Scientist: The target is a helix-turn-helix transcriptional regulator from Oscillibacter, and the binder is a 66-residue minibinder.

Target sequence: MFQDLKKGGNTINNIKRFREERGMSQTAFTELLPCSVRALARYESGECVVPDEMVYQMVRLYSSQFLAVEHLSNVSRLAAALIPIVDNCTLQTAAIRLVNRVLRFAEDHRDRQLMQLIEDGVISDNERPLMDEIMADITEIVRACTEVRIVTKA

Starting design: SDEDDAFAYLSYFLDMLSSVFDDVKEYSKHHHDDDVPIVRSLRAMLRIFIRILRRVLRRLRRRSRR

The predicted pose of the binder on its target:
Amino acid sequence: MFQDLKKGGNTINNIKRFREERGMSQTAFTELLPCSVRALARYESGECVVPDEMVYQMVRLYSSQFLAVEHLSNVSRLAAALIPIVDNCTLQTAAIRLVNRVLRFAEDHRDRQLMQLIEDGVISDNERPLMDEIMADITEIVRACTEVRIVTKA
Amino acid sequence: SDEDDAFAYLSYFLDMLSSVFDDVKEYSKHHHDDDVPIVRSLRAMLRIFIRILRRVLRRLRRRSRR
Repeated sequence: MFQDLKKGGNTINNIKRFREERGMSQTAFTELLPCSVRALARYESGECVVPDEMVYQMVRLYSSQFLAVEHLSNVSRLAAALIPIVDNCTLQTAAIRLVNRVLRFAEDHRDRQLMQLIEDGVISDNERPLMDEIMADITEIVRACTEVRIVTKA
Repeated sequence: SDEDDAFAYLSYFLDMLSSVFDDVKEYSKHHHDDDVPIVRSLRAMLRIFIRILRRVLRRLRRRSRR
């Protein structure tokens, strides 16, 4: 119930969606997992929080980093704040986003600006806004990197 | 310190970029015909950007040791 409210009306469990997209019954899905069909049913209904170890086993068995990201984002507000929100997109889309953000970083001469800021060792109050802009740009590149990593993992 | 925090974040970022480079390289082994131009551009750009970040990290490391 609490997890359903956090998803803002989207009640479809990520494990259930993942399993059904692969056309697998609950029995088939748990066949190689240390998890009973009853336990899986409780995880999918939201009666129980899926243990991190169980999600790890699913990630290893079914090669889906997206399950790990979604699980952490659902069970921890801190993890959700630290893990960038990523789209489930094609490699071409993710690569284009990453290339464009890296190209923009170079076009804005952010590497030169960053090198100049760190030369003095002290970031003054009037230098702080530029440093924040550069770090925000790097954060967006990290987001694009995460998208590429998710798409390329088998 | 601000310099130690920046070093840690940029080190994480460099590890992420290196991982992306490796993942794209592995992906290319299985999908070479459809994605070659964008994959090649991505690898070239990542190599350049990784080199730039290593230079920044080296400078930050020298300052943090003072």

How does this design sit on the target?

Colleague: It has two helices, but the prediction cannot place them reliably against the target. All the structures and binding effects here are computed from a model's assessment of the interface, and none is measured.

Scientist: Let's call the best design so far the baseline, and build each candidate from it. What do the binder mutations V24R and R59Y do?

Colleague: Computed binding goes down. The first helix trades a small hydrophobic side chain for a positive one, and the second trades a positive one for an aromatic ring. Neither design has a dependable placement, so contacts cannot explain the loss.

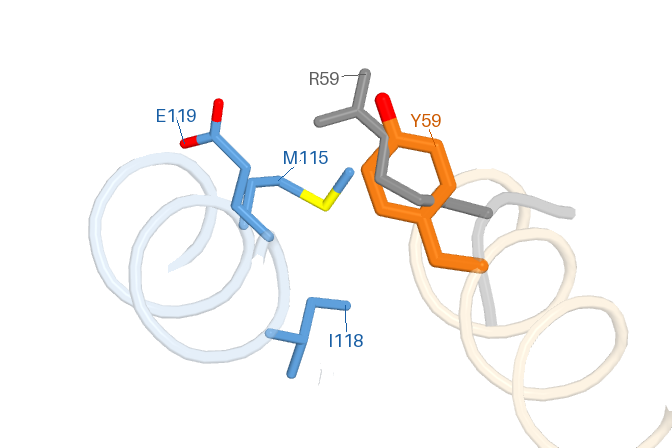
Binder mutation R59Y is shown with the old side chain in gray, the new one in orange, and target M115, I118 and E119 in blue. Throughout, dashed lines are the polar contacts of just the one model drawn; the description keeps to bonds found in a majority of the models.

Scientist: What about Y9H, D23N and I52L?

Colleague: That candidate is predicted to bind more weakly. It shrinks a ring, removes a negative charge and reshapes a hydrophobic side chain, but its position on the target remains uncertain.

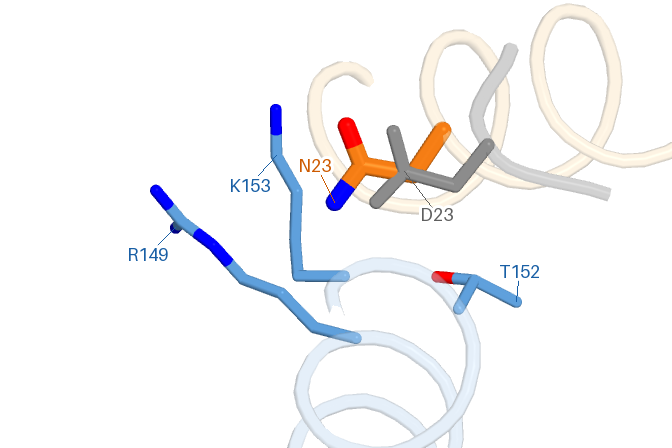
Binder mutation D23N is shown with target R149, T152 and K153.

Scientist: And D23L with D35P?

Colleague: The modelled interface deteriorates. Two acidic side chains disappear, and proline could disturb the second helix because it lacks a backbone amide hydrogen. Without a settled arrangement, that is only conjecture.

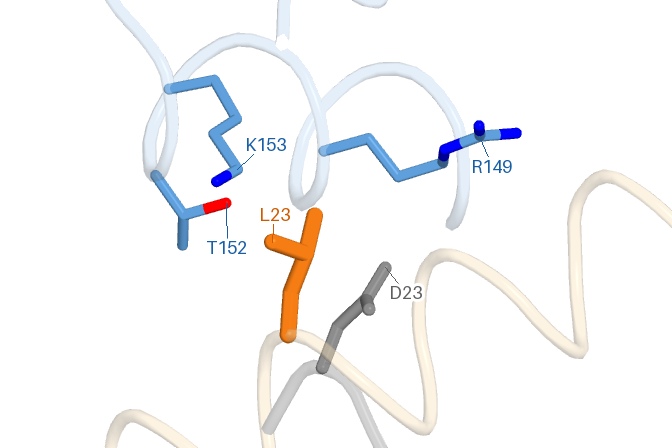
Binder mutation D23L is shown with target R149, T152 and K153.

Scientist: How does D23Q fare alone?

Colleague: Computed binding stays about the same, so the starting design remains the baseline. Glutamine is polar but uncharged, and the swap does not help the binder find a definite site.

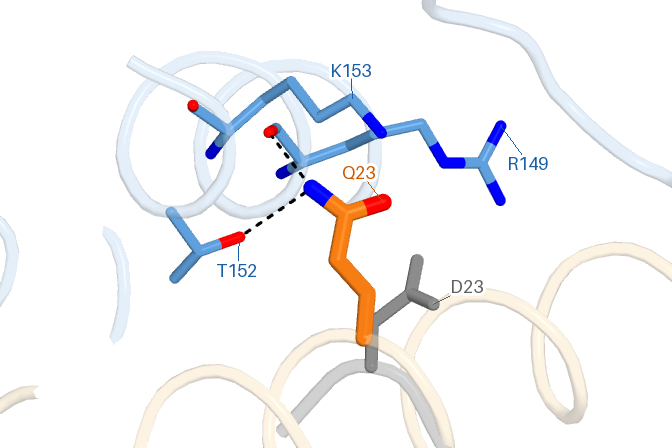
Binder mutation D23Q appears with target R149, T152 and K153.

Scientist: What comes of L10M, Y27L and I38V?

Colleague: Computed binding goes down. All the new side chains are hydrophobic, and those at 27 and 38 are smaller than before. The placement is too doubtful to say whether the lost bulk matters.

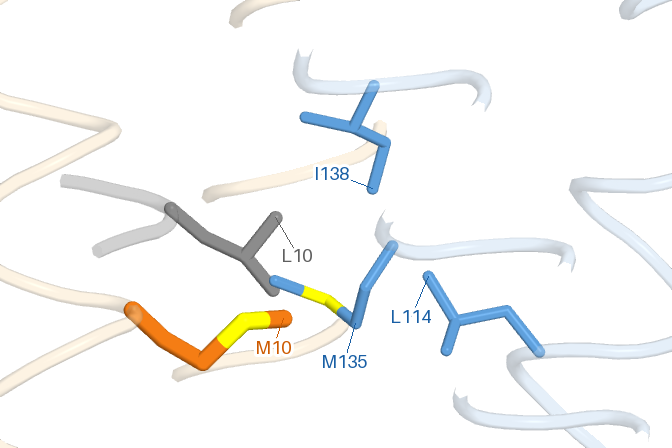
Binder mutation L10M appears with target L114, M135 and I138.

Scientist: And D23S, V24M and R63N?

Colleague: This one is predicted to bind more weakly. Two charged residues become neutral and a valine gives way to a longer side chain, with no trustworthy contacts to account for the result.

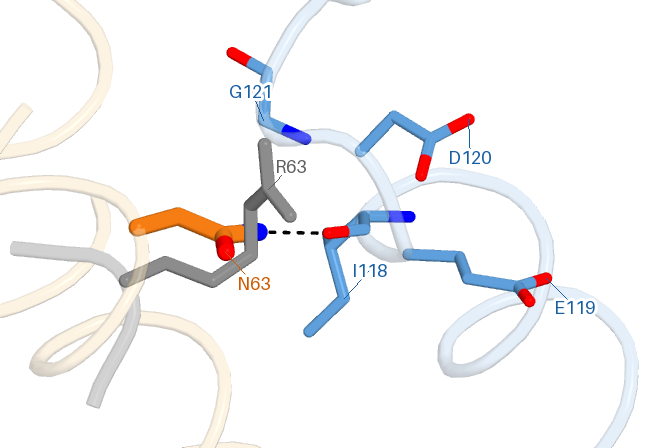
Binder mutation R63N is shown with target I118, E119, D120 and G121.

Scientist: What happens with V20D, D35Y and R55M?

Colleague: The modelled interface deteriorates, and we keep the starting design. Aspartate would be costly at position 20 if it were buried, but this candidate's location is also unresolved.

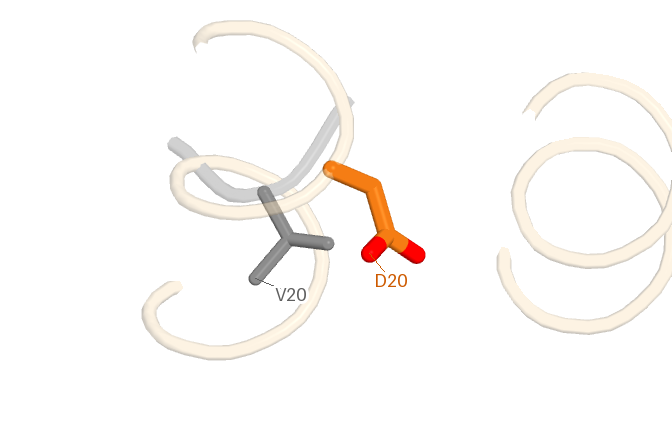
Binder mutation V20D is shown with the old binder laid onto the new pose and no target residue near enough to draw.

Scientist: What does F49L do?

Colleague: Computed binding goes up, and this becomes the baseline. The binder now takes a definite position, with L49 on its second helix resting against target V102. Leucine keeps the hydrophobic character without phenylalanine's rigid ring, so it probably fits this surface more easily.

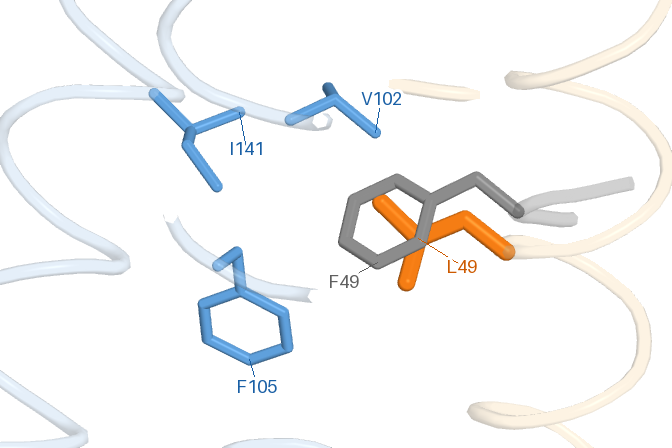
Binder mutation F49L is shown with target V102, F105 and I141.

Scientist: With L49 in place, what about E3L, Y12F and Y27F?

Colleague: The modelled interface improves greatly, and all three first-helix mutations carry forward. Binder E3 only grazes target V122, whereas L3 nestles against target G121 and I123, a loop patch that plausibly prefers a nonpolar partner. Binder F12 gives up the tyrosine's contact with target V142, while F27 keeps those with target L91 and T152.

Other contacts shift along that helix. Binder L10, F13 and M16 gain target I138, C145 and V142, respectively. Binder Y9 stops packing against target I138, as do M16 and S19 against target R149. No single mutation can take the credit.

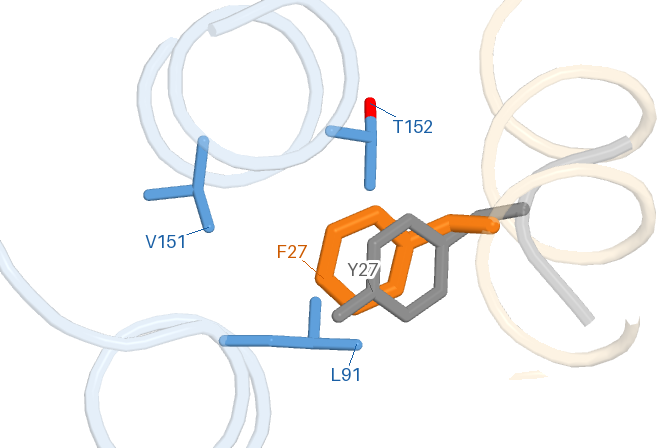
Binder mutation Y27F appears with target L91, V151 and T152.

Scientist: How do D23T and V56I fare?

Colleague: The candidate is predicted to bind more weakly and is set aside. Binder D23 forms salt bridges with target R149 and K153, which threonine exchanges for contact with target T152. Binder I56 retains target L114 and M115 and adds D111. Binder L10, F13 and M16 also lose their recently gained contacts as others form. Losing the charge pairing is a plausible cause, though this candidate doesn't isolate it.

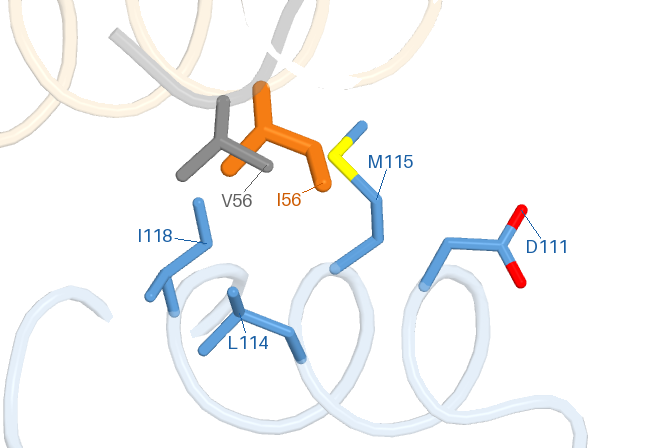
Binder mutation V56I is shown with target D111, L114, M115 and I118.

Scientist: What about L17F?

Colleague: Computed binding is essentially unchanged, so leucine stays. Binder L17 just brushes target C145, while the ring lies against I141, V142 and C145. Binder V20 and I38 gain contacts too, but Y9 loses its hydrogen bond to target T139, and binder L10 and F13 lose some packing. The gains and losses may cancel.

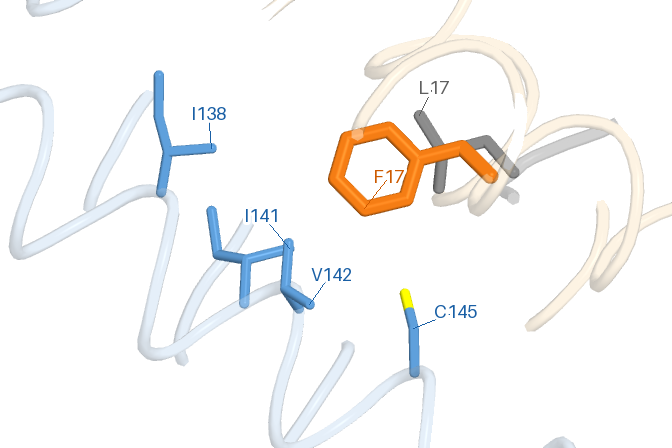
Binder mutation L17F appears with target I138, I141, V142 and C145.

Scientist: And L49M together with R63I?

Colleague: This candidate is predicted to bind more tightly and becomes the baseline. Binder M49 keeps target V102 and I141 and also reaches F105, as a longer, flexible side chain can. Near the second helix's end, binder R63 touches target D120 and G121 and hydrogen-bonds to the D120 backbone. Isoleucine lies against target I118 and E119 instead. Binder L3 also gains target I118, and binder I52 gains target F105. Broader hydrophobic coverage may explain the pair's effect.

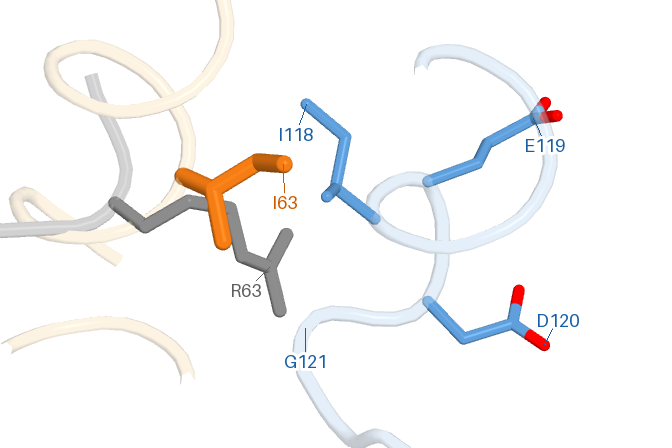
Binder mutation R63I is shown with target I118, E119, D120 and G121.

Scientist: What do Y9F, F13S, D34E and I38S do?

Colleague: Computed binding goes up, and all four join the baseline. Binder F9 loses the tyrosine's hydrogen bond to target T139 and its contact with L82, and sits against target M135, I138 and T139. Binder F13 covers target I138, I141, V142 and C145, whereas serine only skims I138 and V142. Position 38 moves from target A95 to L91, and position 34 has no lasting contact either way.

Meanwhile binder L17 and V20 gain target C145 and binder D35 gains target L91, although binder L10 and M16 lose some packing. Removing the ring at 13 may let the helix settle differently, but the mutations aren't separated.

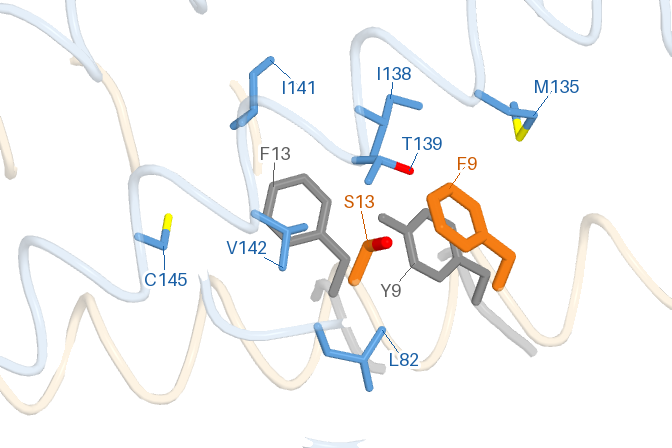
Binder mutations Y9F and F13S appear with target L82, M135, I138, T139, I141, V142 and C145.

Scientist: How about M16E, D23E and I48R?

Colleague: The modelled interface deteriorates, so none is kept. Binder E16 still touches target V142 and adds a salt bridge to R149. Binder E23 also pairs with target R149, but the bridge to K153 is gone. Position 48 stays marginal, moving from target V102 to L103 and A106. Binder D35 and S38 lose target L91, and binder I52 loses target F105. A new salt bridge may not repay lost packing and a charge placed beside a valine.

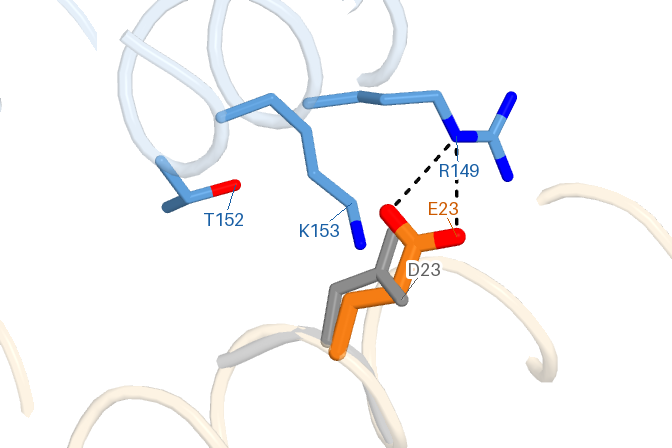
Binder mutation D23E is shown with target R149, T152 and K153.

Scientist: What comes of F9M with M45A?

Colleague: Predicted binding holds roughly level, and the baseline stands. Binder M9 keeps target M135 but loses I138 and T139, while binder A45 keeps target V99 and V102 but loses L103. The contacts don't explain why so little changes.

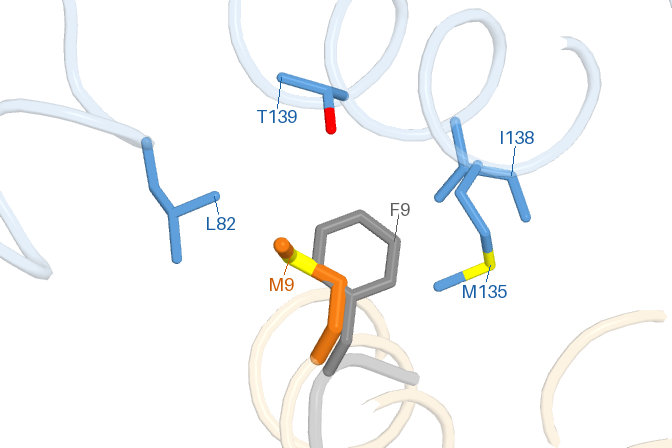
Binder mutation F9M appears with target L82, M135, I138 and T139.

Scientist: And M45A by itself?

Colleague: Computed binding again hardly moves, and methionine stays. Alanine still meets target V99 and V102, which suggests that methionine's extra reach to L103 contributes little.

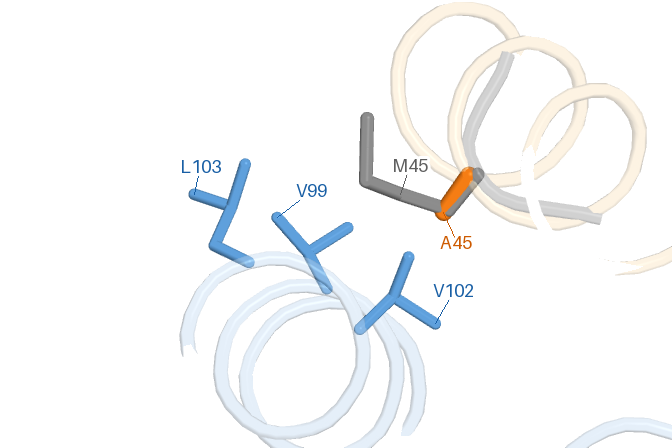
Binder mutation M45A is shown with target V99, V102 and L103.

Scientist: What about F21Y, L42V, M45S and R65A?

Colleague: The modelled interface is about as good as before, so the baseline is unchanged. Binder positions 21 and 65 make no persistent target contact in either form. Binder V42 keeps target A95, L98 and V148 while losing L91, and binder S45 keeps target V99 and V102 while losing L103. This stretch seems to tolerate smaller side chains.

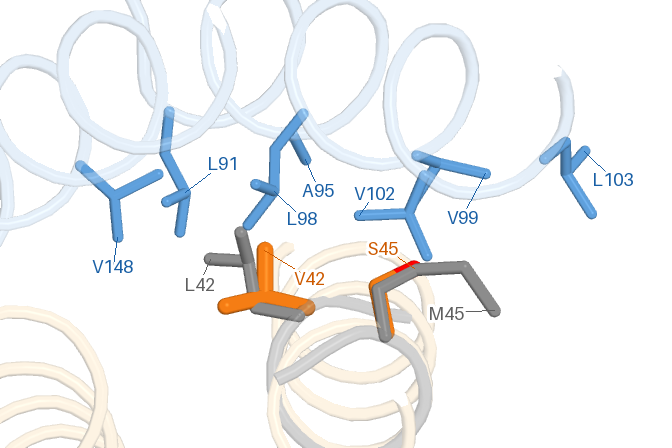
Binder mutations L42V and M45S appear with target L91, A95, L98, V99, V102, L103 and V148.

Scientist: How does D23E fare alone?

Colleague: It is predicted to bind about equally well and isn't adopted. Like aspartate, glutamate forms salt bridges with target R149 and K153, so either acid seems to serve. The earlier loss with M16E and I48R therefore probably involves one or both of those mutations.

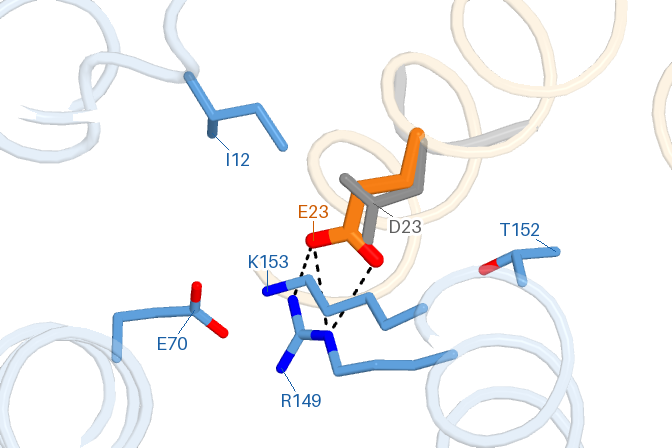
Binder mutation D23E is shown, with the old binder laid onto the new pose, alongside target I12, E70, R149, T152 and K153.

Scientist: And V56I alone?

Colleague: There is no appreciable change in computed binding, so valine remains. Both side chains rest against target L114 and M115, although binder I52 loses target F105 in this candidate. That points toward D23T as the trouble in the earlier pairing, with the caution that the baseline has changed since.

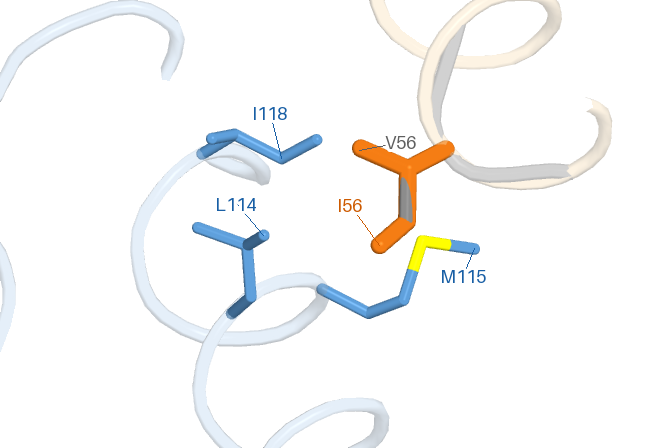
Binder mutation V56I appears with target L114, M115 and I118.

Scientist: Which design comes out best overall?

Colleague: The one carrying E3L, Y9F, Y12F, F13S, Y27F, D34E, I38S, F49M and R63I, with position 49 passing through leucine. It is predicted to bind far more tightly than the start, and its interface is modelled with confidence.

Final design: SDLDDAFAFLSFSLDMLSSVFDDVKEFSKHHHDEDVPSVRSLRAMLRIMIRILRRVLRRLRRISRR

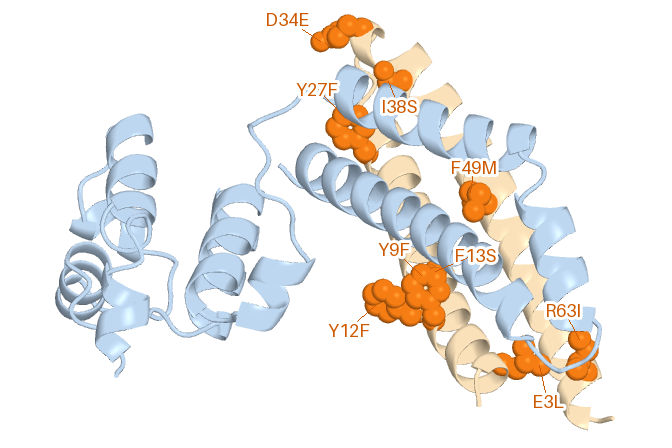
The whole final complex is shown with the target in pale blue, the binder in pale orange, and side chains that differ from the start as orange spheres.

Scientist: So what does this target want from a binder?

Colleague: The predictions favor a long hydrophobic face across both helices, with complementary charges at its edges. Binder position 49 gives the clearest single lesson: leucine does better than phenylalanine beside target V102, and methionine, as part of a favorable pair, also reaches F105. Binder L42, L46, I52 and V56 extend that face across target L98, F105, L114 and M115, and binder L3, L60 and I63 gather around target I118.

On the first helix, nonpolar F9, L10, M16, L17 and V20 follow the target helix from M135 to V148, and binder F27 meets target L91 and T152. An acid at binder position 23 pairs with target R149 and K153, binder D2 with target R128, and binder R55 with target D111. Support for binder L3, F9, S13, F27 and I63 comes from grouped mutations, so their individual worth is uncertain.

The predictions argue against giving up the acid at 23 once it has partners, and against charging positions 16 and 48 together. They show no clear reward for extra bulk at 17 or 56, and they accept a small residue at 45. They appear to favor side chains that let both helices fit the target at once, even when one position makes fewer contacts as a result.